An antibody Fv meets a DUF5655 domain

Let me begin with a single glutamate. It sits near the end of the target's last helix, and in the starting model both antibody chains reach for it. The target is a DUF5655 domain-containing protein from Actinomycetota, and the binder is an antibody Fv, a heavy-chain and a light-chain variable domain. Everything I say about structure or binding is computed, and none of it has been measured.

Target sequence: MSVEDYLATAPEHERPVAAALIAHAAGLEEAVVEPVSVGLILKRRSTFVMARTMTRWVSLGISLPRVVADPAPDRKVQQYSSTYHHVWNVRTVDDLLPLLGLVDEAYEADA

Starting design, the first parent sequence: VH: EVQLVESGGGLVQPGGSLRLSCAASGFTLYFQSMVWVRQAPGKGLEWVAFIKLGTSYTYYADTMKGRFTISRDNSKNTLYLQMNSLRAEDTAVYYCTRVLAGTFSPRVWGQGTLVTVSS VL: DIQMTQSPSSLSASVGDRVTITCSASSSISYVYWYQQKPGKSPKPWIYRTSNLQSGVPSRFSGSGSGTDFTLTISSLQPEDFATYYCQHGYNFPLTFGQGTKVEIK

Predicted complex (target, then binder):
Amino acid sequence: MSVEDYLATAPEHERPVAAALIAHAAGLEEAVVEPVSVGLILKRRSTFVMARTMTRWVSLGISLPRVVADPAPDRKVQQYSSTYHHVWNVRTVDDLLPLLGLVDEAYEADA
Amino acid sequence: EVQLVESGGGLVQPGGSLRLSCAASGFTLYFQSMVWVRQAPGKGLEWVAFIKLGTSYTYYADTMKGRFTISRDNSKNTLYLQMNSLRAEDTAVYYCTRVLAGTFSPRVWGQGTLVTVSS
Amino acid sequence: DIQMTQSPSSLSASVGDRVTITCSASSSISYVYWYQQKPGKSPKPWIYRTSNLQSGVPSRFSGSGSGTDFTLTISSLQPEDFATYYCQHGYNFPLTFGQGTKVEIK
């Protein structure tokens, strides 16, 4: 499935958020956006972002080398070795915009 | 392929104005944070202005505040730098850059456009 | 404001020499970024997050450091490495660059 096909078939509540995430990721050299059964992932050496399609929001998971408190994650931060998995519930593009800096940080850390 | 192309540089008198353009291709400007950086002849790199992805939030180096305005036109996928009240010390090559929003590191650079402020 | 001070401002070295450039921040920062610039060209990203080589950068380059003190090292200088190198922080505004280190052939 291509990214274009994914967007064409995405639920209406997700489509603007997914499109914005894809548009931002296009500026990340060597990053690959990959449709998966539950949503989208961003990969470089490993998966650094997972956007899961939920009933009324997008569950945006970001793997960071530190614990982030602001914006406050919507789930308990889980540690995996030297990385911390954070989740935010994203309902609109406006919810996504303040998280895109964290996407960039995760991208650079996934060296 | 991601590209940034600056234009609009030239010779201008002190006190004058000039608008620089930066055409982006290969990515959507709205979803990227952008920076102008300048380099005076024979000198180092100096940050000028910042515009945050997805917003109209801007921030300026102290010496440019009130004189320069960074903006974008999303329908043309083009970034601008409006420069007013120009001084001789504003003479430089001006680069537009795409920065990573969380780390503010310039990752994509244009070729630059020369601005010369001289009587 | 965080000032970035590079040392030396210039150096002259022979092909095959080991070259070290230092960058000191006036207060602690998380990471430094390095750029290579050749005359008449725009700067090129070279090293990101202190120690990671940008795609296409030869393995003879390395970066290290933490806190306020950072280095760029070329293990065996090659003719194509003669350029000016800049360090940069993006820890907070204003974003500042070091003044540059010009590497010249002896």

Numbering simply runs along each chain as shown, so it is not an antibody scheme. Our glutamate is target Glu108. Heavy-chain Leu100 and light-chain Arg49 pack against it, heavy-chain Ser105 and light-chain Tyr33 hydrogen-bond to it, and heavy-chain Arg107 forms a salt bridge with it. Across the site, heavy-chain Phe31 lies on a greasier patch: target Ala20, Ala23, His24 and Leu97. Each mutant below is compared with the parent sequence of its moment.

Mutant 1. Two heavy-chain mutations come together: Ser33→Asp in CDR-H1 and Thr103→Ser in CDR-H3. Ser33 has no lasting contact with the target, and Thr103 only brushes target Glu108. On this prediction, the pair would make binding about the same, so the parent sequence stays. Asp33 still touches nothing, and Ser103 brushes Glu108 just as threonine does. Serine keeps the hydroxyl, which may be why so little changes there.

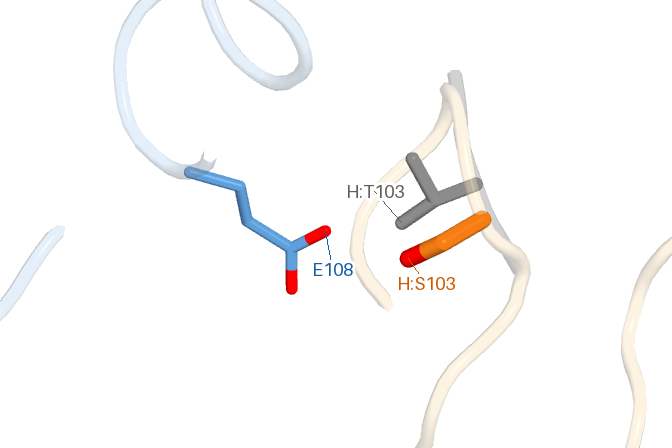
Heavy-chain Thr103→Ser beside target Glu108, with the old side chain in gray, the new one in orange and the target in blue. These views use one predicted model apiece and draw its polar contacts as dashes; the description keeps to bonds found in a majority of the models.

Mutant 2. Next, heavy-chain Gly54→Ser in CDR-H2 joins heavy-chain Leu100→Phe in CDR-H3. Gly54 lightly touches target Leu97, while Leu100 packs on target Asp104 and Glu108. The pair severely compromises predicted affinity for the target, and the parent sequence stands. The model no longer settles on a reliable placement, so there are no new contacts to read. Phenylalanine may be too bulky for leucine's place, but the pair cannot tell us which mutation does the harm.

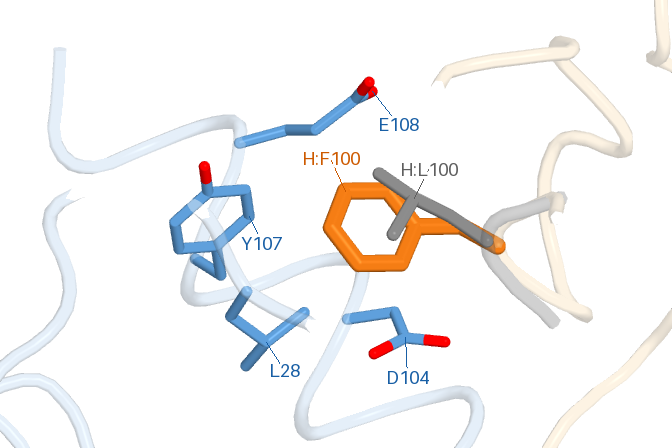
Heavy-chain Leu100→Phe, laid onto the earlier design's pose, with target Leu28, Asp104, Tyr107 and Glu108.

Mutant 3. Here heavy-chain Gly54→Asp is paired with light-chain Ser55→Leu in CDR-L2. Gly54 grazes target Leu97, and Ser55 grazes target Glu30. The predicted verdict on the pair is greatly reduced binding, and neither mutation is kept. Again the binder has no dependable placement. A charged aspartate is a poor match for greasy Leu97, which may contribute, though the leucine is equally under suspicion.

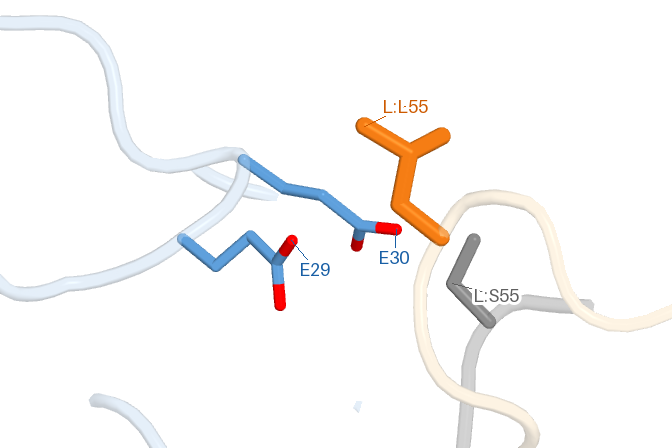
Light-chain Ser55→Leu, with target Glu29 and Glu30.

Mutant 4. Now heavy-chain Ser33→Asp is made alone, at a position with no lasting target contact. By prediction, Ser33→Asp weakens binding, and the parent sequence is unchanged. Asp33 makes no steady contact either, so the contacts do not explain the loss.

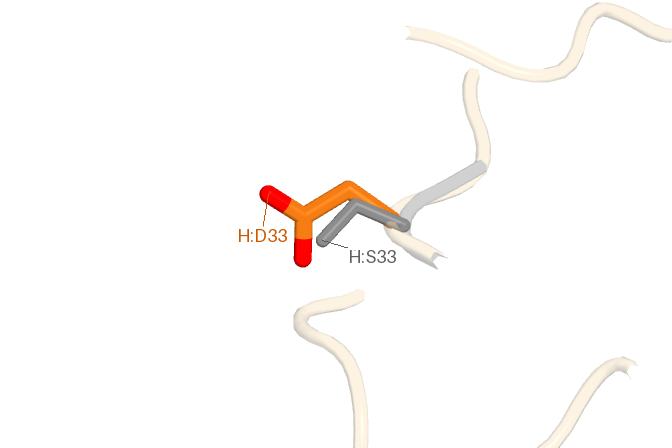
Heavy-chain Ser33→Asp, with no target residue close enough to be drawn.

Mutant 5. Heavy-chain Ala101→Ser, in CDR-H3, is also made alone. The backbone of Ala101 hydrogen-bonds to target Asp104. The sequence containing Ala101→Ser is predicted to bind the target with about the same tightness, and the parent sequence remains. Ser101 keeps that backbone bond. The likely reason is simple: the swap is small, and the contact does not depend on the side chain.

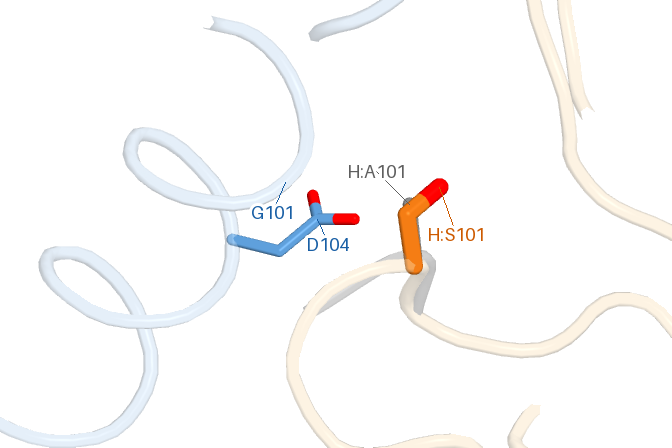
Heavy-chain Ala101→Ser, with target Gly101 and Asp104.

Mutant 6. On the light chain, Tyr33→Gln in CDR-L1 comes with Ser55→Gln in CDR-L2. Tyr33 hydrogen-bonds to target Glu108 and packs on it; Ser55 just touches target Glu30. Following this pair, the binder is predicted to bind the target far more weakly, so the parent sequence holds. Gln33 loses its steady contact altogether, while Gln55 still just touches Glu30. Losing tyrosine's aromatic ring probably matters, though the two mutations are not separated.

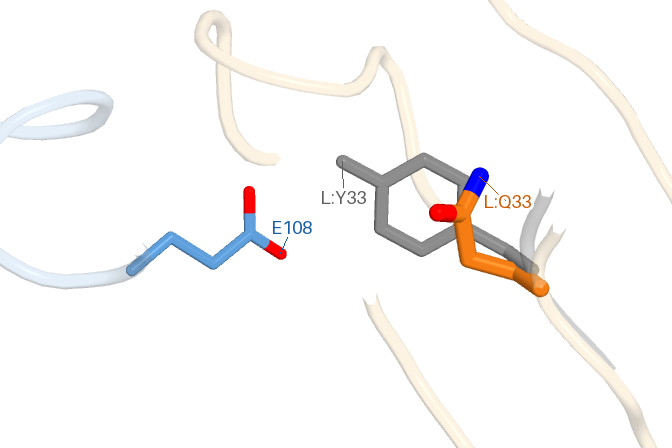
Light-chain Tyr33→Gln, with target Glu108.

Mutant 7. Two arginines become histidines: heavy-chain Arg98→His in CDR-H3 and light-chain Arg49→His in CDR-L2. Arg98 packs on target Gly27 and hydrogen-bonds to its backbone; Arg49 packs on target Glu108 and Ala109. On this prediction, the pair would make binding weaker, and both arginines stay. His98 keeps both of its contacts, but His49 merely skims Glu108. Phe31 gains target Val93, light-chain Tyr48 packs on target Arg44, and the backbone of light-chain Ser55 bonds to Glu30. The weaker hold at position 49 is one plausible cause, not an isolated one.

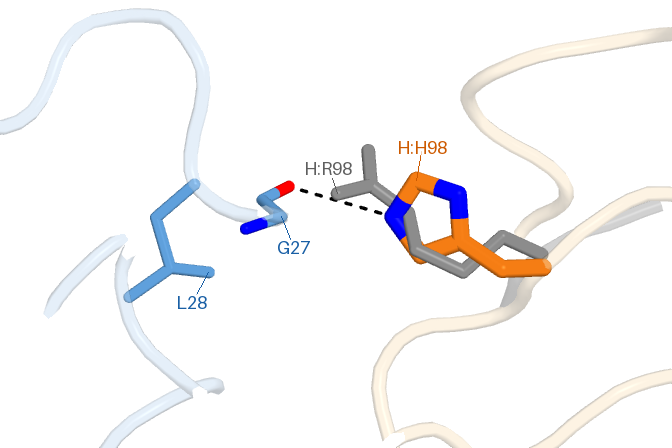
Heavy-chain Arg98→His, with target Gly27 and Leu28.

Mutant 8. Heavy-chain Leu100→Asp stands alone. Leu100 packs on target Asp104 and Glu108. The Leu100→Asp mutation severely compromises predicted affinity for the target, and leucine is retained. No trustworthy placement emerges. The inference is charge: a negative side chain is being put beside two acidic residues.

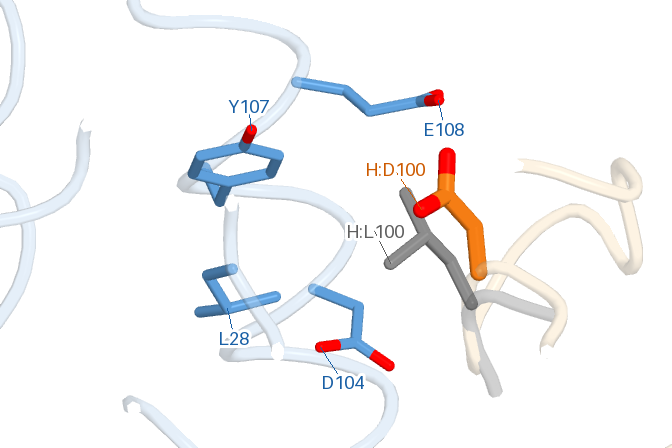
Heavy-chain Leu100→Asp, laid onto the earlier design's pose, with target Leu28, Asp104, Tyr107 and Glu108.

Mutant 9. Heavy-chain Phe31→His is next, also alone. Phe31 packs on target Ala20, Ala23, His24 and Leu97, and its backbone hydrogen-bonds to His24. The predicted verdict on Phe31→His is greatly reduced binding, so Phe31 stays. The model cannot place this binder with confidence. Histidine is still aromatic but more polar, which probably suits this largely greasy patch less well.

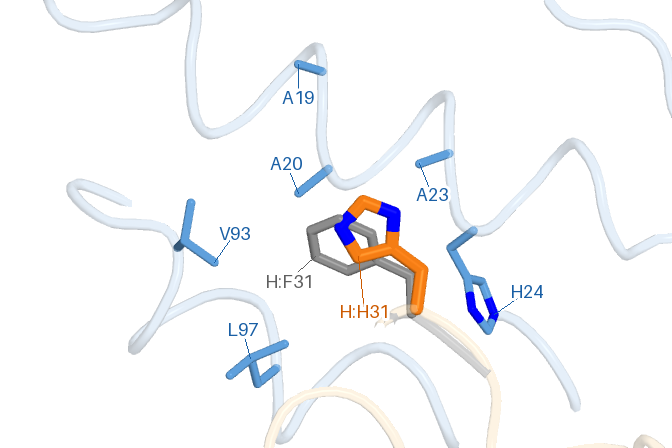
Heavy-chain Phe31→His, laid onto the earlier design's pose, with target Ala19, Ala20, Ala23, His24, Val93 and Leu97.

Mutant 10. Two more CDR-H3 mutations arrive together: heavy-chain Gly102→Ser and Ser105→Lys. Gly102 lightly touches target Gly101 and Asp104, and Ser105 hydrogen-bonds to target Glu108. By prediction, the pair weakens binding by a wide margin, and the parent sequence stays. Yet Ser102 gains a hydrogen bond to the backbone of Gly101 and packs on target Glu105, and heavy-chain Arg107 picks up target Tyr107. Against that, Lys105 only grazes Glu108, and light-chain Arg49 lets go of Ala109. These contacts do not account for so large a loss.

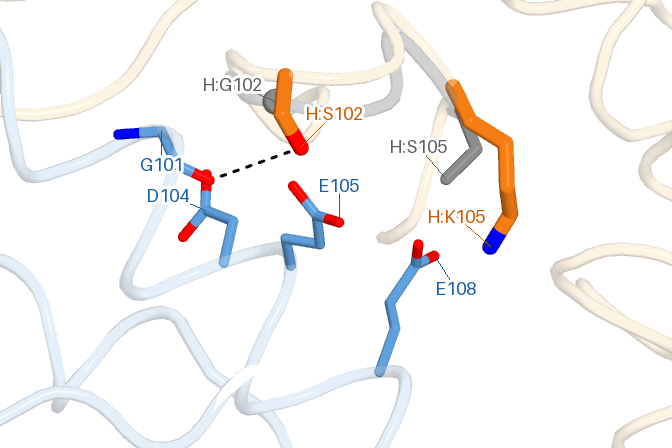
Heavy-chain Gly102→Ser and Ser105→Lys, with target Gly101, Asp104, Glu105 and Glu108.

Mutant 11. Heavy-chain Gly54→Met is combined with heavy-chain Ala101→Ser. Gly54 barely meets target Leu97, and the backbone of Ala101 bonds to Asp104. The sequence containing both is predicted to bind the target more tightly, and it becomes the new parent sequence. Met54 now packs on Leu97, as does heavy-chain Thr55; heavy-chain Leu53 gains His24, while Phe31 gives up Leu97. Ser101 keeps its backbone bond. Since Ala101→Ser alone changes little, the greasy methionine is the likelier source of the gain.

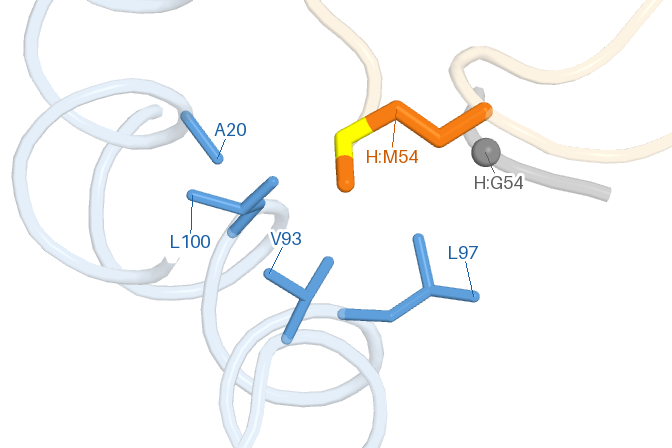
Heavy-chain Gly54→Met, with target Ala20, Val93, Leu97 and Leu100.

Mutant 12. On that new parent, heavy-chain Gln32→Leu is made in CDR-H1. The Gln32 side chain hydrogen-bonds to the backbone of target Ala23 and His24. Following Gln32→Leu, the binder is predicted to bind the target far more weakly, and glutamine is kept. The placement becomes unreliable. Leucine's side chain cannot form hydrogen bonds, and that is the likely cost.

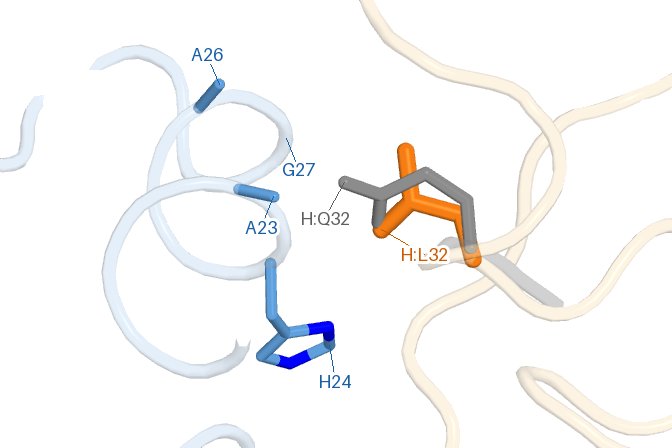
Heavy-chain Gln32→Leu, laid onto the earlier design's pose, with target Ala23, His24, Ala26 and Gly27.

Mutant 13. Heavy-chain Thr103→Ser returns, now with light-chain Tyr91→Gly in CDR-L3. In this parent, Thr103 hydrogen-bonds to target Glu108 and packs on it; Tyr91 has no steady target contact. On this prediction, the pair would make binding stronger, and both mutations are carried forward. Curiously, Ser103 only brushes Glu108, Ser105 loses its bond there, and Gly91 touches nothing. The Ser101 side chain does gain a hydrogen bond to Asp104. On balance the contacts do not explain the improvement, and neither mutation can claim it.

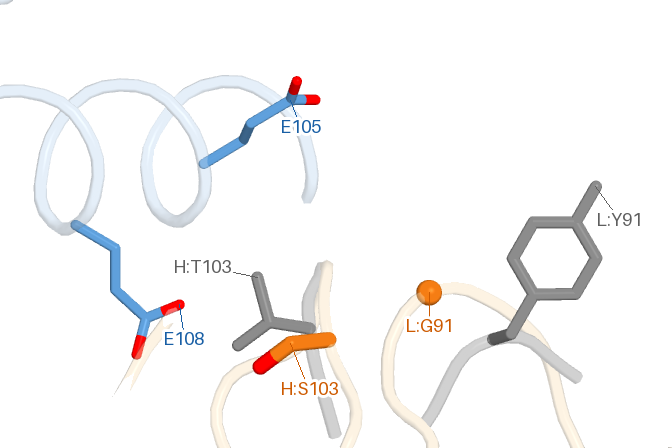
Heavy-chain Thr103→Ser and light-chain Tyr91→Gly, with target Glu105 and Glu108.

Mutant 14. Heavy-chain Phe31→Leu is joined by heavy-chain Arg107→Tyr. Phe31 packs on target Ala20 and Ala23, with its backbone bonded to His24; Arg107 now only skims Glu108. The pair severely compromises predicted affinity for the target, and the parent sequence stays. No confident placement is found. Leucine is greasy but has no aromatic ring, which may be what Phe31 supplies, although Arg107→Tyr clouds the reading.

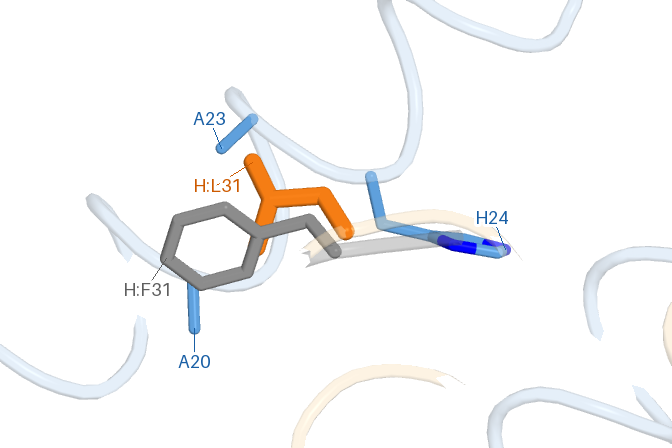
Heavy-chain Phe31→Leu, laid onto the earlier design's pose, with target Ala20, Ala23 and His24.

Mutant 15. Heavy-chain Ser101→Phe is paired with light-chain Tyr33→Ser. Ser101 hydrogen-bonds to target Asp104 through both backbone and side chain, and Tyr33 bonds to and packs on Glu108. The predicted verdict on the pair is greatly reduced binding, so both residues stay. The model offers no dependable placement. Phenylalanine is far larger than serine and cannot replace its side-chain bond, while Ser33 lacks tyrosine's ring; either could be responsible.

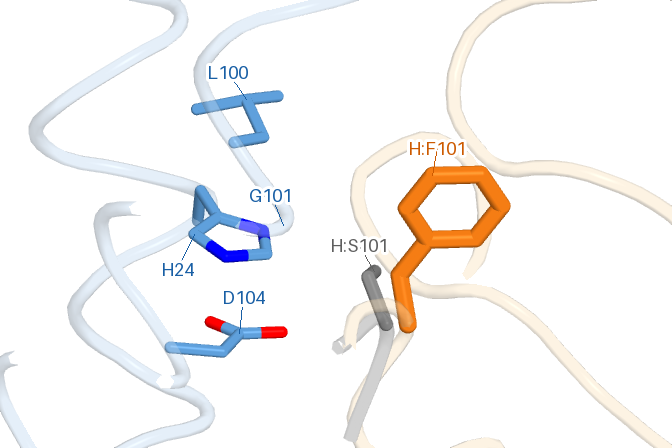
Heavy-chain Ser101→Phe, with target His24, Leu100, Gly101 and Asp104.

Mutant 16. Heavy-chain Phe31→Leu comes back, this time with heavy-chain Leu53→Phe in CDR-H2. Phe31 holds Ala20, Ala23 and His24 as before, and Leu53 packs on target His24, Leu97 and Leu100. By prediction, the pair weakens binding drastically, and the parent sequence is untouched. Once more the placement is unreliable. Both new side chains are greasy, so hydrophobicity alone does not seem to be enough; size and shape probably count too.

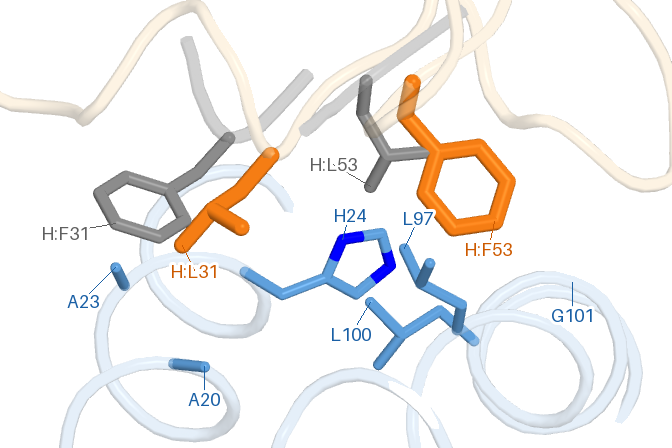
Heavy-chain Phe31→Leu and Leu53→Phe, with target Ala20, Ala23, His24, Leu97, Leu100 and Gly101.

Mutant 17. On the light chain, Tyr48→Leu in the framework accompanies Arg49→Ser. Tyr48 hydrogen-bonds to target Arg44 and packs on Ala111; Arg49 packs on Glu108 and Ala109. The sequence containing both is predicted to bind the target far more loosely, and neither is kept. Leu48 has no steady contact. Ser49 does hydrogen-bond to Glu108, as does heavy-chain Ser103, while heavy-chain Leu53 loses Leu97. A likely factor is that leucine cannot replace tyrosine's bond to Arg44.

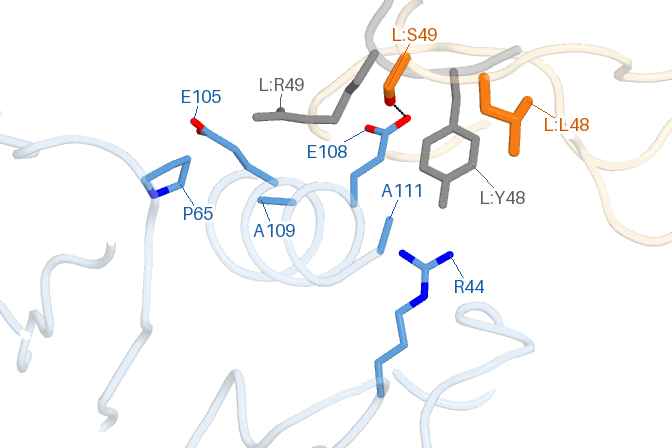
Light-chain Tyr48→Leu and Arg49→Ser, with target Arg44, Pro65, Glu105, Glu108, Ala109 and Ala111.

Mutant 18. Heavy-chain Ser33→Asp is tried alone again, now on the parent carrying Met54, Ser101, Ser103 and light-chain Gly91. Ser33 still has no steady target contact. Following Ser33→Asp, the binder is predicted to bind the target more strongly, and the mutation is carried forward. Asp33 itself touches nothing. Elsewhere Met54 adds Val93, and Ser101 packs on Asp104 but gives up its side-chain bond. The same mutation weakens the original parent, so its effect seems to depend on its surroundings; the contacts do not say how.

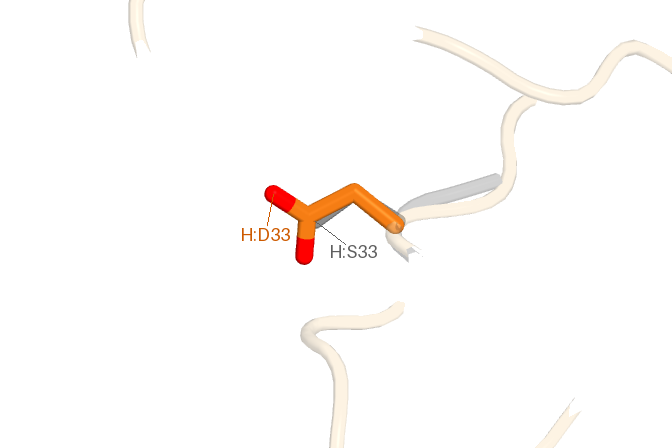
Heavy-chain Ser33→Asp in the later parent, with no target residue close enough to be drawn.

This last mutant is the overall best, and its predicted binding is far stronger than that of the starting design. It carries heavy-chain Asp33, Met54, Ser101 and Ser103, and light-chain Gly91.

Final design: VH: EVQLVESGGGLVQPGGSLRLSCAASGFTLYFQDMVWVRQAPGKGLEWVAFIKLMTSYTYYADTMKGRFTISRDNSKNTLYLQMNSLRAEDTAVYYCTRVLSGSFSPRVWGQGTLVTVSS VL: DIQMTQSPSSLSASVGDRVTITCSASSSISYVYWYQQKPGKSPKPWIYRTSNLQSGVPSRFSGSGSGTDFTLTISSLQPEDFATYYCQHGGNFPLTFGQGTKVEIK

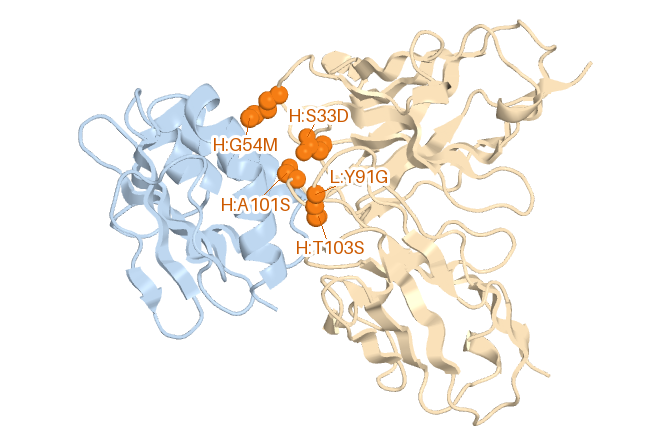
The whole final complex, with the target in pale blue, the binder in pale orange, and the side chains that differ from the start as orange spheres.

So what does this target want from a binder? On the greasy side, the predictions favor heavy-chain Phe31 against Ala20 and Ala23: histidine fails alone, and leucine fails in two pairs. Beside it, they favor a side chain at position 32 that can hydrogen-bond to the target's backbone, as glutamine does. At position 54 they favor greasy methionine over Leu97 and Val93, while serine and aspartate appear only in losing pairs. Leu53 is best left alone, though its one replacement is tested alongside Phe31→Leu.

On the acidic side, the predictions favor leucine at heavy-chain position 100 and argue clearly against aspartate; phenylalanine is doubtful. Position 101 wants something small, since alanine and serine perform alike in the original parent. Light-chain Tyr33 and Arg49 look worth keeping near Glu108, and Tyr48 near Arg44, but every replacement there comes in a pair. The same caution covers Ser102 and Lys105 in the heavy chain.

Finally, retest contact-free positions when their surroundings change. Asp33 is predicted to hurt one parent and help another, and a list of contacts would not have warned us.